# An antibody Fv against the Salmonella Icd-like protein

The surface covered by this binder centred on a helix rich in lysine and arginine, with a loop leading into it and strands alongside. It belongs to the host cell division inhibitor Icd-like protein of Salmonella enterica, and the sequence used may represent a single domain. All structures and binding outcomes here were predicted by computer, and none was measured.

Target sequence: MRNNRPCFVWRFFSCQQSTYHTVTATSEREARAQLPDAPCLFAARIRVEGCAMFKIIVTSTDHATGCTTRVTLRQTYKTLKGAEKAAQRLAYVCSPDGRTITFTRDADVQEVRHA

Starting Fv: VH: EVQLVQSGPELKKPGASVKVSCKASGYTFTSSRLNWVRQAPGQGLEWMGWIDPKDSETTYADDFKGRFVFSLDTSVSTAYLQISSLKAEDTAVYYCERLGPPNNWGQGTLVTVSS VL: DIQVTQSPSSLSASVGDRVTITCITSTDVDLDINWYQQKPGKVPKLLISGTDFLRPGVPSRFSGSGSGTDFTLTISSLQPEDVATYYCLQDRDETDTFGQGTKVEIK

The predicted pose of the binder on its target:
Amino acid sequence: MRNNRPCFVWRFFSCQQSTYHTVTATSEREARAQLPDAPCLFAARIRVEGCAMFKIIVTSTDHATGCTTRVTLRQTYKTLKGAEKAAQRLAYVCSPDGRTITFTRDADVQEVRHA
Amino acid sequence: EVQLVQSGPELKKPGASVKVSCKASGYTFTSSRLNWVRQAPGQGLEWMGWIDPKDSETTYADDFKGRFVFSLDTSVSTAYLQISSLKAEDTAVYYCERLGPPNNWGQGTLVTVSS
Amino acid sequence: DIQVTQSPSSLSASVGDRVTITCITSTDVDLDINWYQQKPGKVPKLLISGTDFLRPGVPSRFSGSGSGTDFTLTISSLQPEDVATYYCLQDRDETDTFGQGTKVEIK
């Protein structure tokens, strides 16, 4: 099942600076984590387009030993093209003799949605 | 085997134009972005921008907006860098870089601009 | 464009020394820092992608670390073949940015 959580522009009034901070987040907790000072009072939440996020899964295989490792990178990307750019630099195919592949690193982009 | 073969060195006068080519082989040309990177003599690397062969989308670094134009000829798997109104400070080696997999660099093209 | 500052601009060290190169970005790039090596007279070579993913075939004395805005390339025991200029590159946004480079020499 695929869920696409809405994003919001959050406005908070900074008591320290007597002005507004504006941040984009899917929840108030995430929004408050971005604020540079305290206390900050909630002022507005404005719905914007949904927050699709992308992550990269790296699968490394040593073909001489058959050992495979798989890790989901901590980075998140807001666009598919941004994730694909990063994945291209991460991926690797090693074939020292030009005939036999000895190592591969696959970098696959997956869309991630919040429940 | 992935290869990026660039055109030969160029000697130009100020005010002229130059077109550097980067011919790709050994992979599906539309599968990876191509970066253009400049290196003036004795200086560091400067990222100039990229072109995506899939849709011809381009992005230029701020310092390279204007006189620098990326283009493609997909029928011969070739990317081009055109520099117009050449100045002495354009003297540099110009590289094309395929992001991957794996990451590969062309051999570089020296463009010399002198009176 | 995101600014990227490397330090030091150059360094000279003895064989066997631990060498540390620092890369600082003007905004949070998460883990999107890459390290390139350029030996004299050669084309650049990607060593590390995504902060700490070593390219296969790169010696294990090379490592990367950091997050956010502060990143480090470490050579645990400098070897003569490591004489090169090293560049970090951020690729977080639609534009990439190289640091200015760090020239590493042997004393």

Binder residues carry H: for the heavy chain or L: for the light chain, and target residues have no prefix. Numbering runs sequentially along each chain. Each round made replacements in the best design so far, called the reference.

## The target helix and the loop before it

In round 1, H:G100->T was predicted to destabilize the complex severely. This CDR-H3 glycine had only grazed Q88 on the helix, and the variant could not be placed reliably on the target. So faint a contact does not explain the loss, although the loop may have depended on glycine's small size or backbone freedom.

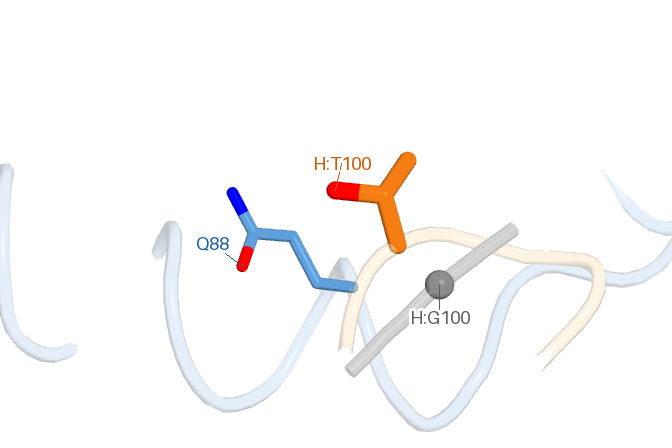
H:G100->T is overlaid on the reference pose near Q88, with the old side chain gray, the new one orange and target residues blue, as in all close-ups. Here and below, any dashes link polar atoms that lie close in one sampled model; the text counts only contacts that most of the models share.

Round 2 tried L:D32->F, which came out far behind in the prediction. The CDR-L1 aspartate had hydrogen-bonded to Y77 and rested against it, whereas the variant had no dependable binding geometry. A phenylalanine side chain cannot make that bond, and its ring may have been too bulky.

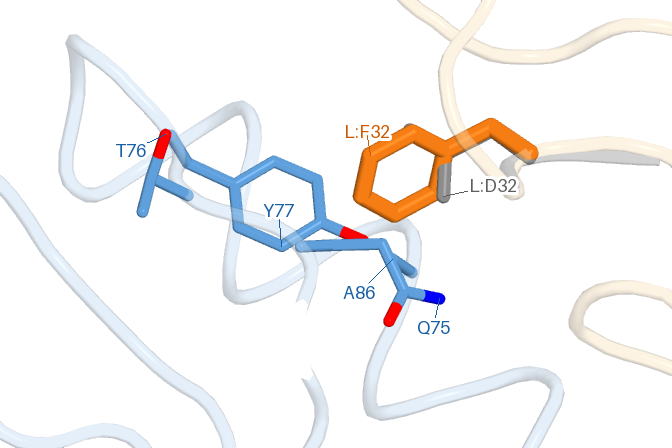
L:D32->F is overlaid on the reference pose beside Q75, T76, Y77 and A86.

L:S49->M/L:D91->Y brought a large predicted loss in round 3. Both original residues had engaged R89. The framework serine bonded to its backbone while touching L90, and the CDR-L3 aspartate formed a salt bridge with its side chain. No trustworthy pose emerged. Removing polar partners of R89 was a plausible cause, but the two effects could not be separated.

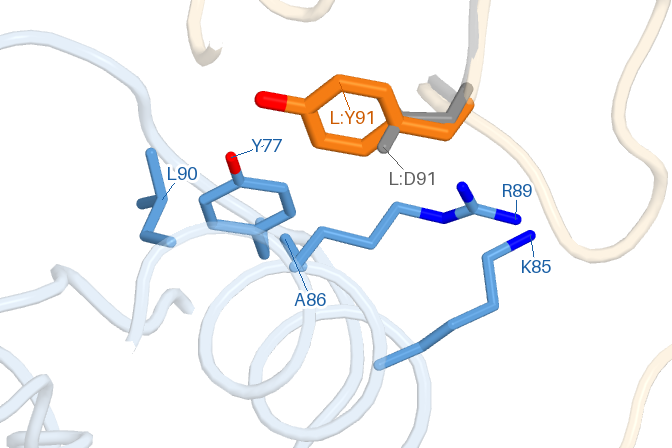
L:D91->Y is shown with Y77, K85, A86, R89 and L90.

In round 4, L:L31->Y improved predicted binding and became the reference. Leucine had lain against Q75 alone, while tyrosine reached R74 as well, and neighbouring L:D30 gained a hydrogen bond to the T76 backbone. The broader ring probably covered more of this loop, whose long polar side chains can lie along an aromatic face.

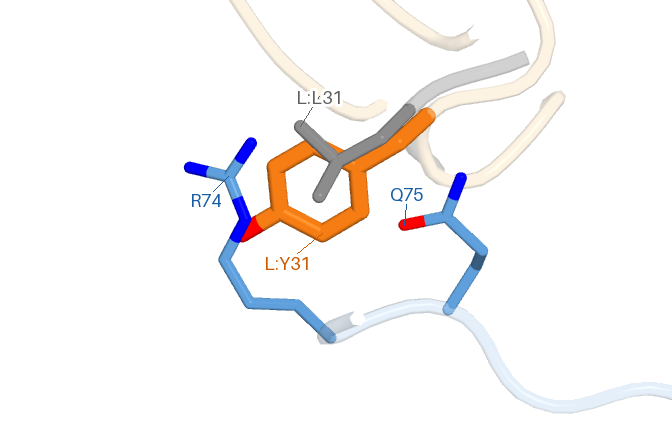
L:L31->Y is shown beside R74 and Q75.

## Around K81, R74 and R89

Round 5 combined H:D55->S/H:P102->L and ranked far worse. The CDR-H2 aspartate had formed a salt bridge with K81, whereas serine held no lasting contact. In CDR-H3, proline's packing on Y92 gave way to leucine's on V93. The lost charge pair, a less rigid loop, or both could have been responsible.

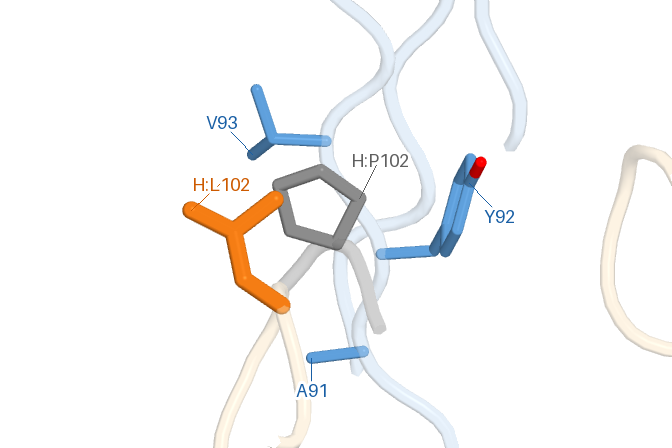
H:P102->L is shown with A91, Y92 and V93.

For H:S32->E/L:S49->D/L:D52->N, in round 6, predicted binding was sharply reduced. Previously H:S32 had skimmed Q88, L:S49 had contacted the R89 backbone and L90, and L:D52 had paired with R74. The variant's position was too uncertain to assign contacts. Asparagine cannot keep a salt bridge, and a carboxylate beside L90 may have been costly to bury, but neither explanation was isolated.

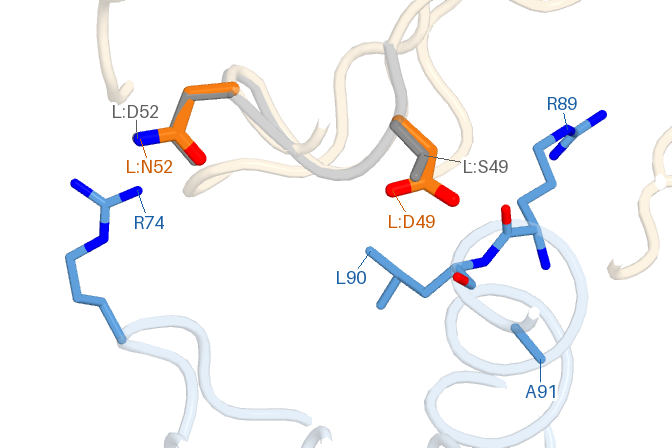
L:S49->D/L:D52->N is overlaid on the reference pose with R74, R89, L90 and A91.

Round 7 made the single replacement H:E97->Q, a predicted loss. Glutamate's salt bridge to R89 dwindled to a marginal contact, and packing shifted elsewhere, with H:P102 leaving Y92. Since glutamine keeps nearly the same shape, the negative charge was probably what had helped in this reference.

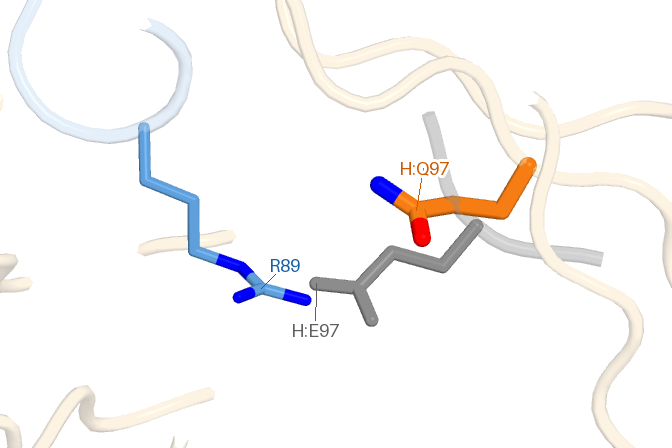
H:E97->Q is shown next to R89.

In round 8, H:R33->Y/H:K54->G left predicted binding essentially unchanged and was not kept. The CDR-H1 arginine had bonded to the K81 backbone, but it also held a positive charge near K81 and K85. Tyrosine removed that charge, lay along K81, E84, K85 and Q88, and hydrogen-bonded to E84. Position H:54 had no stable contact before or after. Losses elsewhere, including the backbone bond from L:L54 to R105, may have offset any benefit.

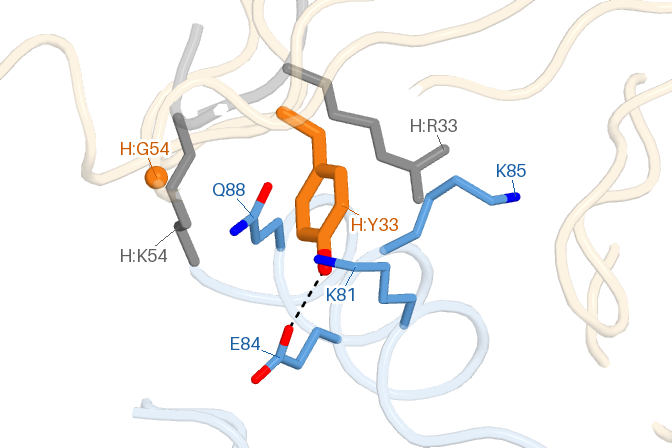
H:R33->Y/H:K54->G is shown with K81, E84, K85 and Q88.

H:R33->I/L:D30->G/L:D32->N came out ahead in the prediction in round 9, and all three replacements were carried forward. Isoleucine packed against K85 and Q88 and kept the backbone bond to Q88, while H:W50 settled against K81 and K85. On the light chain, glycine gave up the bond to T76, and asparagine retained the Y77 contacts while adding a hydrogen bond to Q75.

A nonpolar residue suits the hydrocarbon stem of a lysine and avoids repelling its tip. However, round 8 had also removed the arginine without a net gain, so charge relief alone could not be credited, nor could any one replacement.

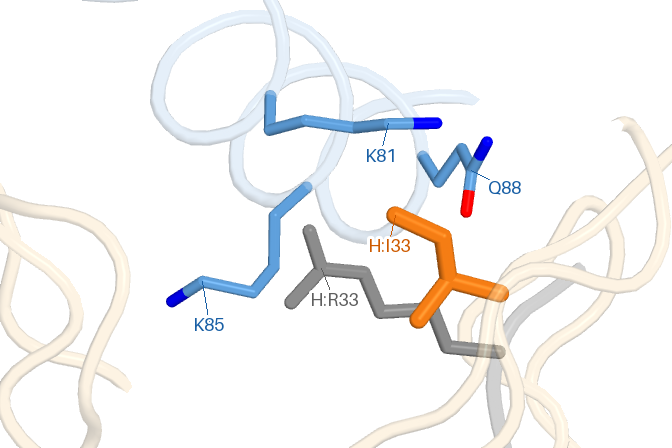
H:R33->I is shown with K81, K85 and Q88.

## The rim of the interface

Round 10 introduced L:Y31->W/L:R55->A, which ranked level with the reference and was set aside. Tryptophan exchanged tyrosine's hydrogen bond to R74 for packing on R74 and Q75. Alanine lost the arginine's contact with Y92 and its bonds to the backbone of R89, L90 and A91, while L:L54 gained a backbone bond to R105. Either the changes compensated for each other, or the lost contacts had contributed little.

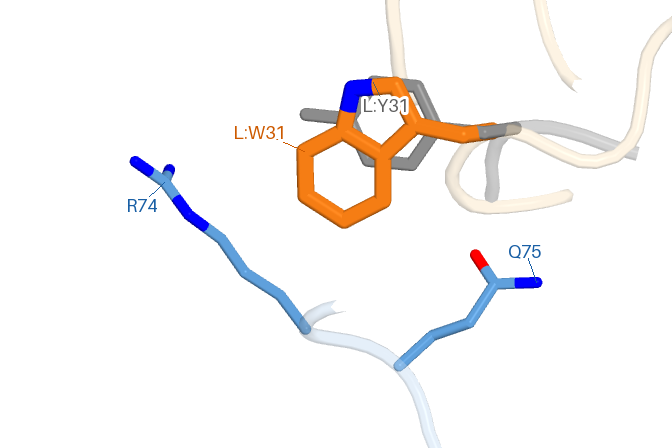
L:Y31->W is shown beside R74 and Q75.

With H:E57->N in round 11, predicted binding hardly moved, and the reference stood. The glutamate had already lost its salt bridge to K81 in round 9 and merely leaned on that residue. Asparagine made even less contact, which suggested that this packing mattered little.

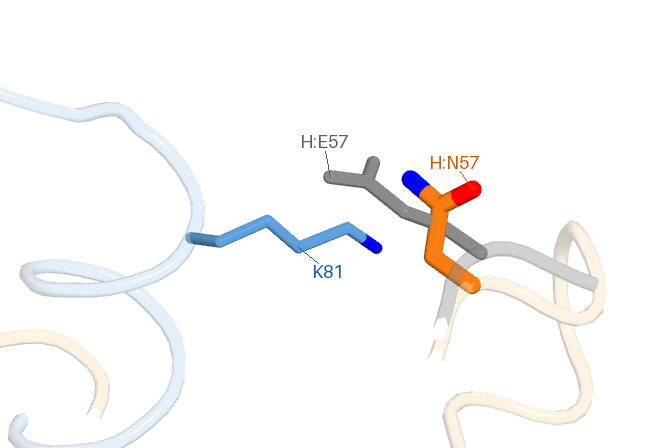
H:E57->N is shown next to K81.

In round 12, H:P101->R produced neither a predicted gain nor a loss, so proline stayed. Arginine extended the packing from A91 to Y92 and V93 and formed a salt bridge with D106. Meanwhile, the hydrogen bonds from L:Y31 to R74 and from L:N32 to Q75 disappeared. Those losses, or the cost of ordering a flexible side chain, may have cancelled the new contacts.

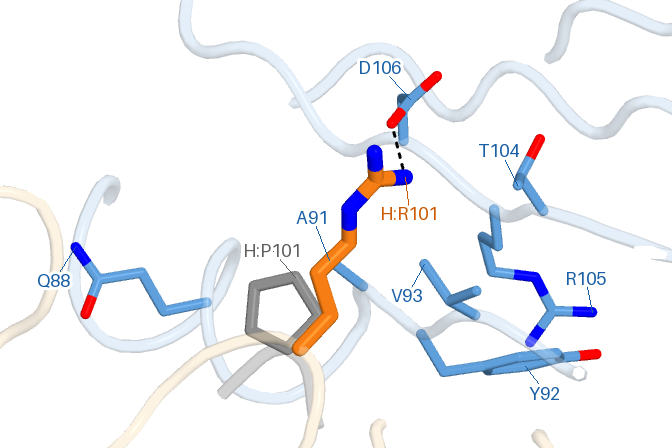
H:P101->R is shown among target residues including A91, Y92, V93 and D106.

Round 13 paired H:N103->H/L:L54->Y, which was predicted to stabilize the complex and became the reference. Neither residue at H:103 held a persistent target contact. At L:54, leucine's glancing contacts with Y92 and R105 gave way to a backbone hydrogen bond to R105, an interaction that does not require a tyrosine ring. Elsewhere L:E94 gained packing on R2, and H:E97 lost its salt bridge to R89. These contacts did not clearly explain the gain.

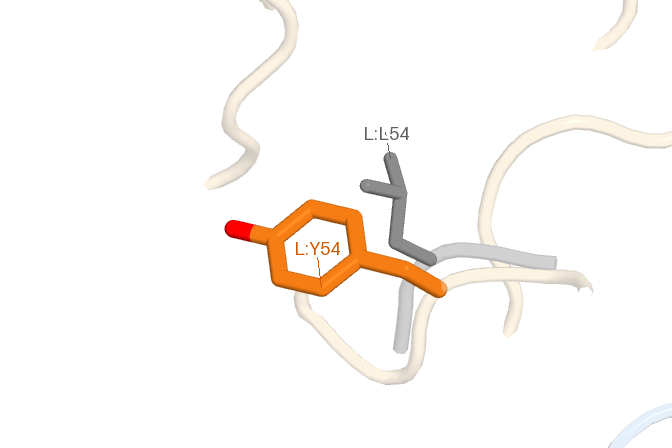
L:L54->Y is shown with no target residue close enough to be drawn.

## Around R2, and the light chain facing R89 and L90

L:G50->D/L:L89->Y/L:E94->D ranked about the same as the reference in round 14 and was not adopted. The first two positions had made little contact, but now L:D50 bonded to Q75 and touched L90, and L:Y89 bonded to and packed against R89. The shorter acid at L:94 kept its bond to T79 and reached the G82 backbone, but lost the salt bridge to R2. Gains in one area may have balanced losses in the other.

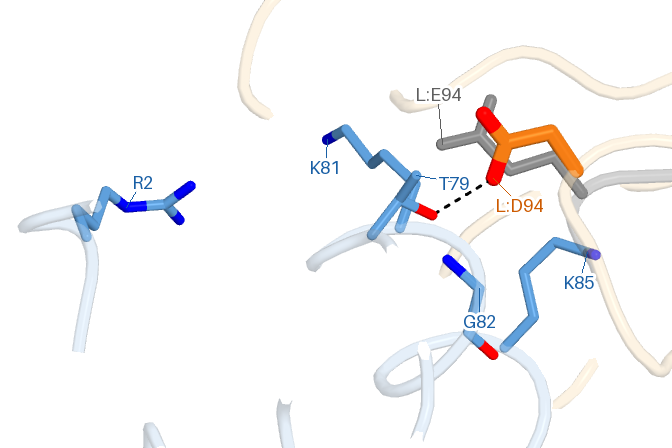
L:E94->D is shown with R2, T79, K81, G82 and K85.

In round 15, H:T59->Y made no appreciable difference to predicted binding, and threonine was retained. It had only brushed R2, and tyrosine found no steady partner. L:E94 again lost its hold on R2, suggesting that this salt bridge was dispensable.

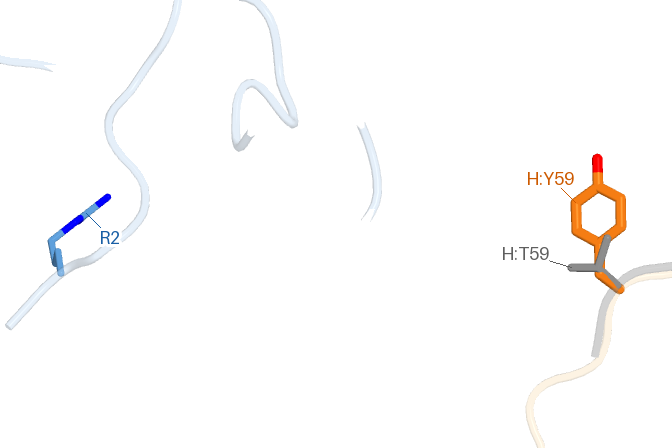
H:T59->Y is shown near R2.

Round 16 tested H:G100->T/L:L89->W/L:R92->H, and the predicted loss was large. Threonine and tryptophan packed on Q88 and R89, respectively, where their predecessors had scarcely reached. Histidine lost the arginine's packing on Q75 and its bond to the T76 backbone. H:G100->T was a natural suspect after round 1, although crowding near R89 or a looser hold on the target loop could also have contributed.

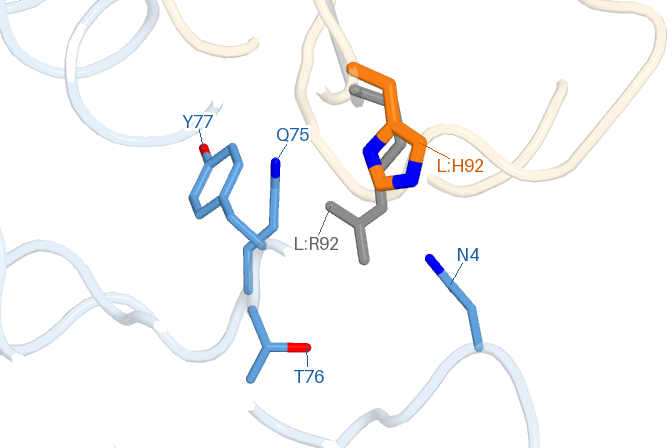
L:R92->H is shown with N4, Q75, T76 and Y77.

In round 17, L:S49->Y/L:Y54->T fell far behind in the prediction. The new tyrosine touched L90 and bonded to R105, but serine's bond to the R89 backbone was gone. L:F53 also left L90, and L:R55 lost its bond to the A91 backbone. Threonine preserved the backbone bond to R105, so the contacts pointed toward crowding at L:49, though that replacement was never tested alone.

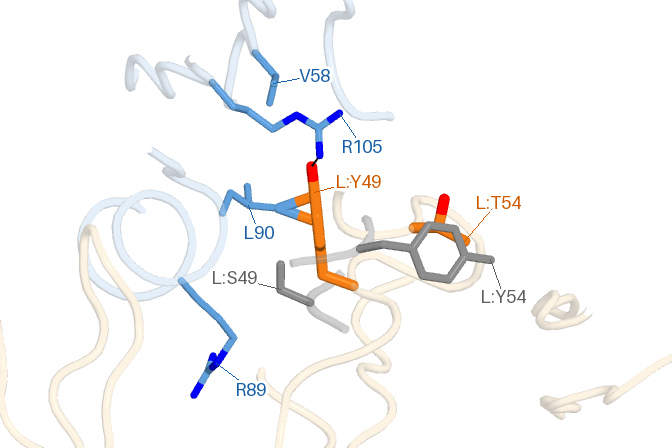
L:S49->Y/L:Y54->T is shown with V58, R89, L90 and R105.

## The interface as a whole

The best design was the reference from round 13, which ranked far better than the start and had a confidently predicted interface. It carried H:R33->I/H:N103->H/L:D30->G/L:L31->Y/L:D32->N/L:L54->Y.

Final Fv: VH: EVQLVQSGPELKKPGASVKVSCKASGYTFTSSILNWVRQAPGQGLEWMGWIDPKDSETTYADDFKGRFVFSLDTSVSTAYLQISSLKAEDTAVYYCERLGPPHNWGQGTLVTVSS VL: DIQVTQSPSSLSASVGDRVTITCITSTDVGYNINWYQQKPGKVPKLLISGTDFYRPGVPSRFSGSGSGTDFTLTISSLQPEDVATYYCLQDRDETDTFGQGTKVEIK

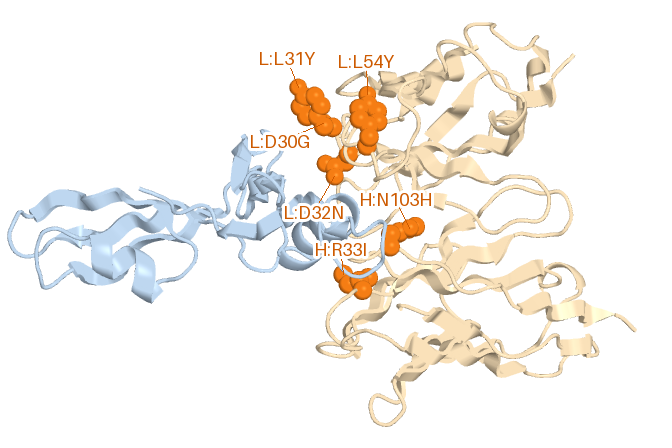
The whole final complex is shown with the target pale blue, the binder pale orange and the side chains that differ from the start as orange spheres.

The predictions favored a binder that met the basic helix with acids at the side-chain tips and nonpolar surface along the stems. H:D52 and H:D55 paired with K81, L:D96 with K85 and R89, and L:D91 with R89, while H:I33, H:W50 and H:L99 supplied packing. Glutamate was preferred to glutamine at H:97, even though its salt bridge did not persist.

Along the loop from R74 to Y77, the favored designs had an aromatic residue at L:31, a small hydrogen-bonding side chain at L:32 and arginine at L:92. Near L90 and R105, they kept serine at L:49, the ring of L:F53 and a backbone bond from L:54.

The clearest things to avoid were threonine in place of H:G100 and phenylalanine at L:32. Larger residues at L:49, and removal of the acids at L:91 or H:55, also accompanied large predicted losses, though only in combination with other replacements. Rim positions H:57, H:59 and H:101 tolerated the replacements tried, but even added contacts there did not improve predicted binding.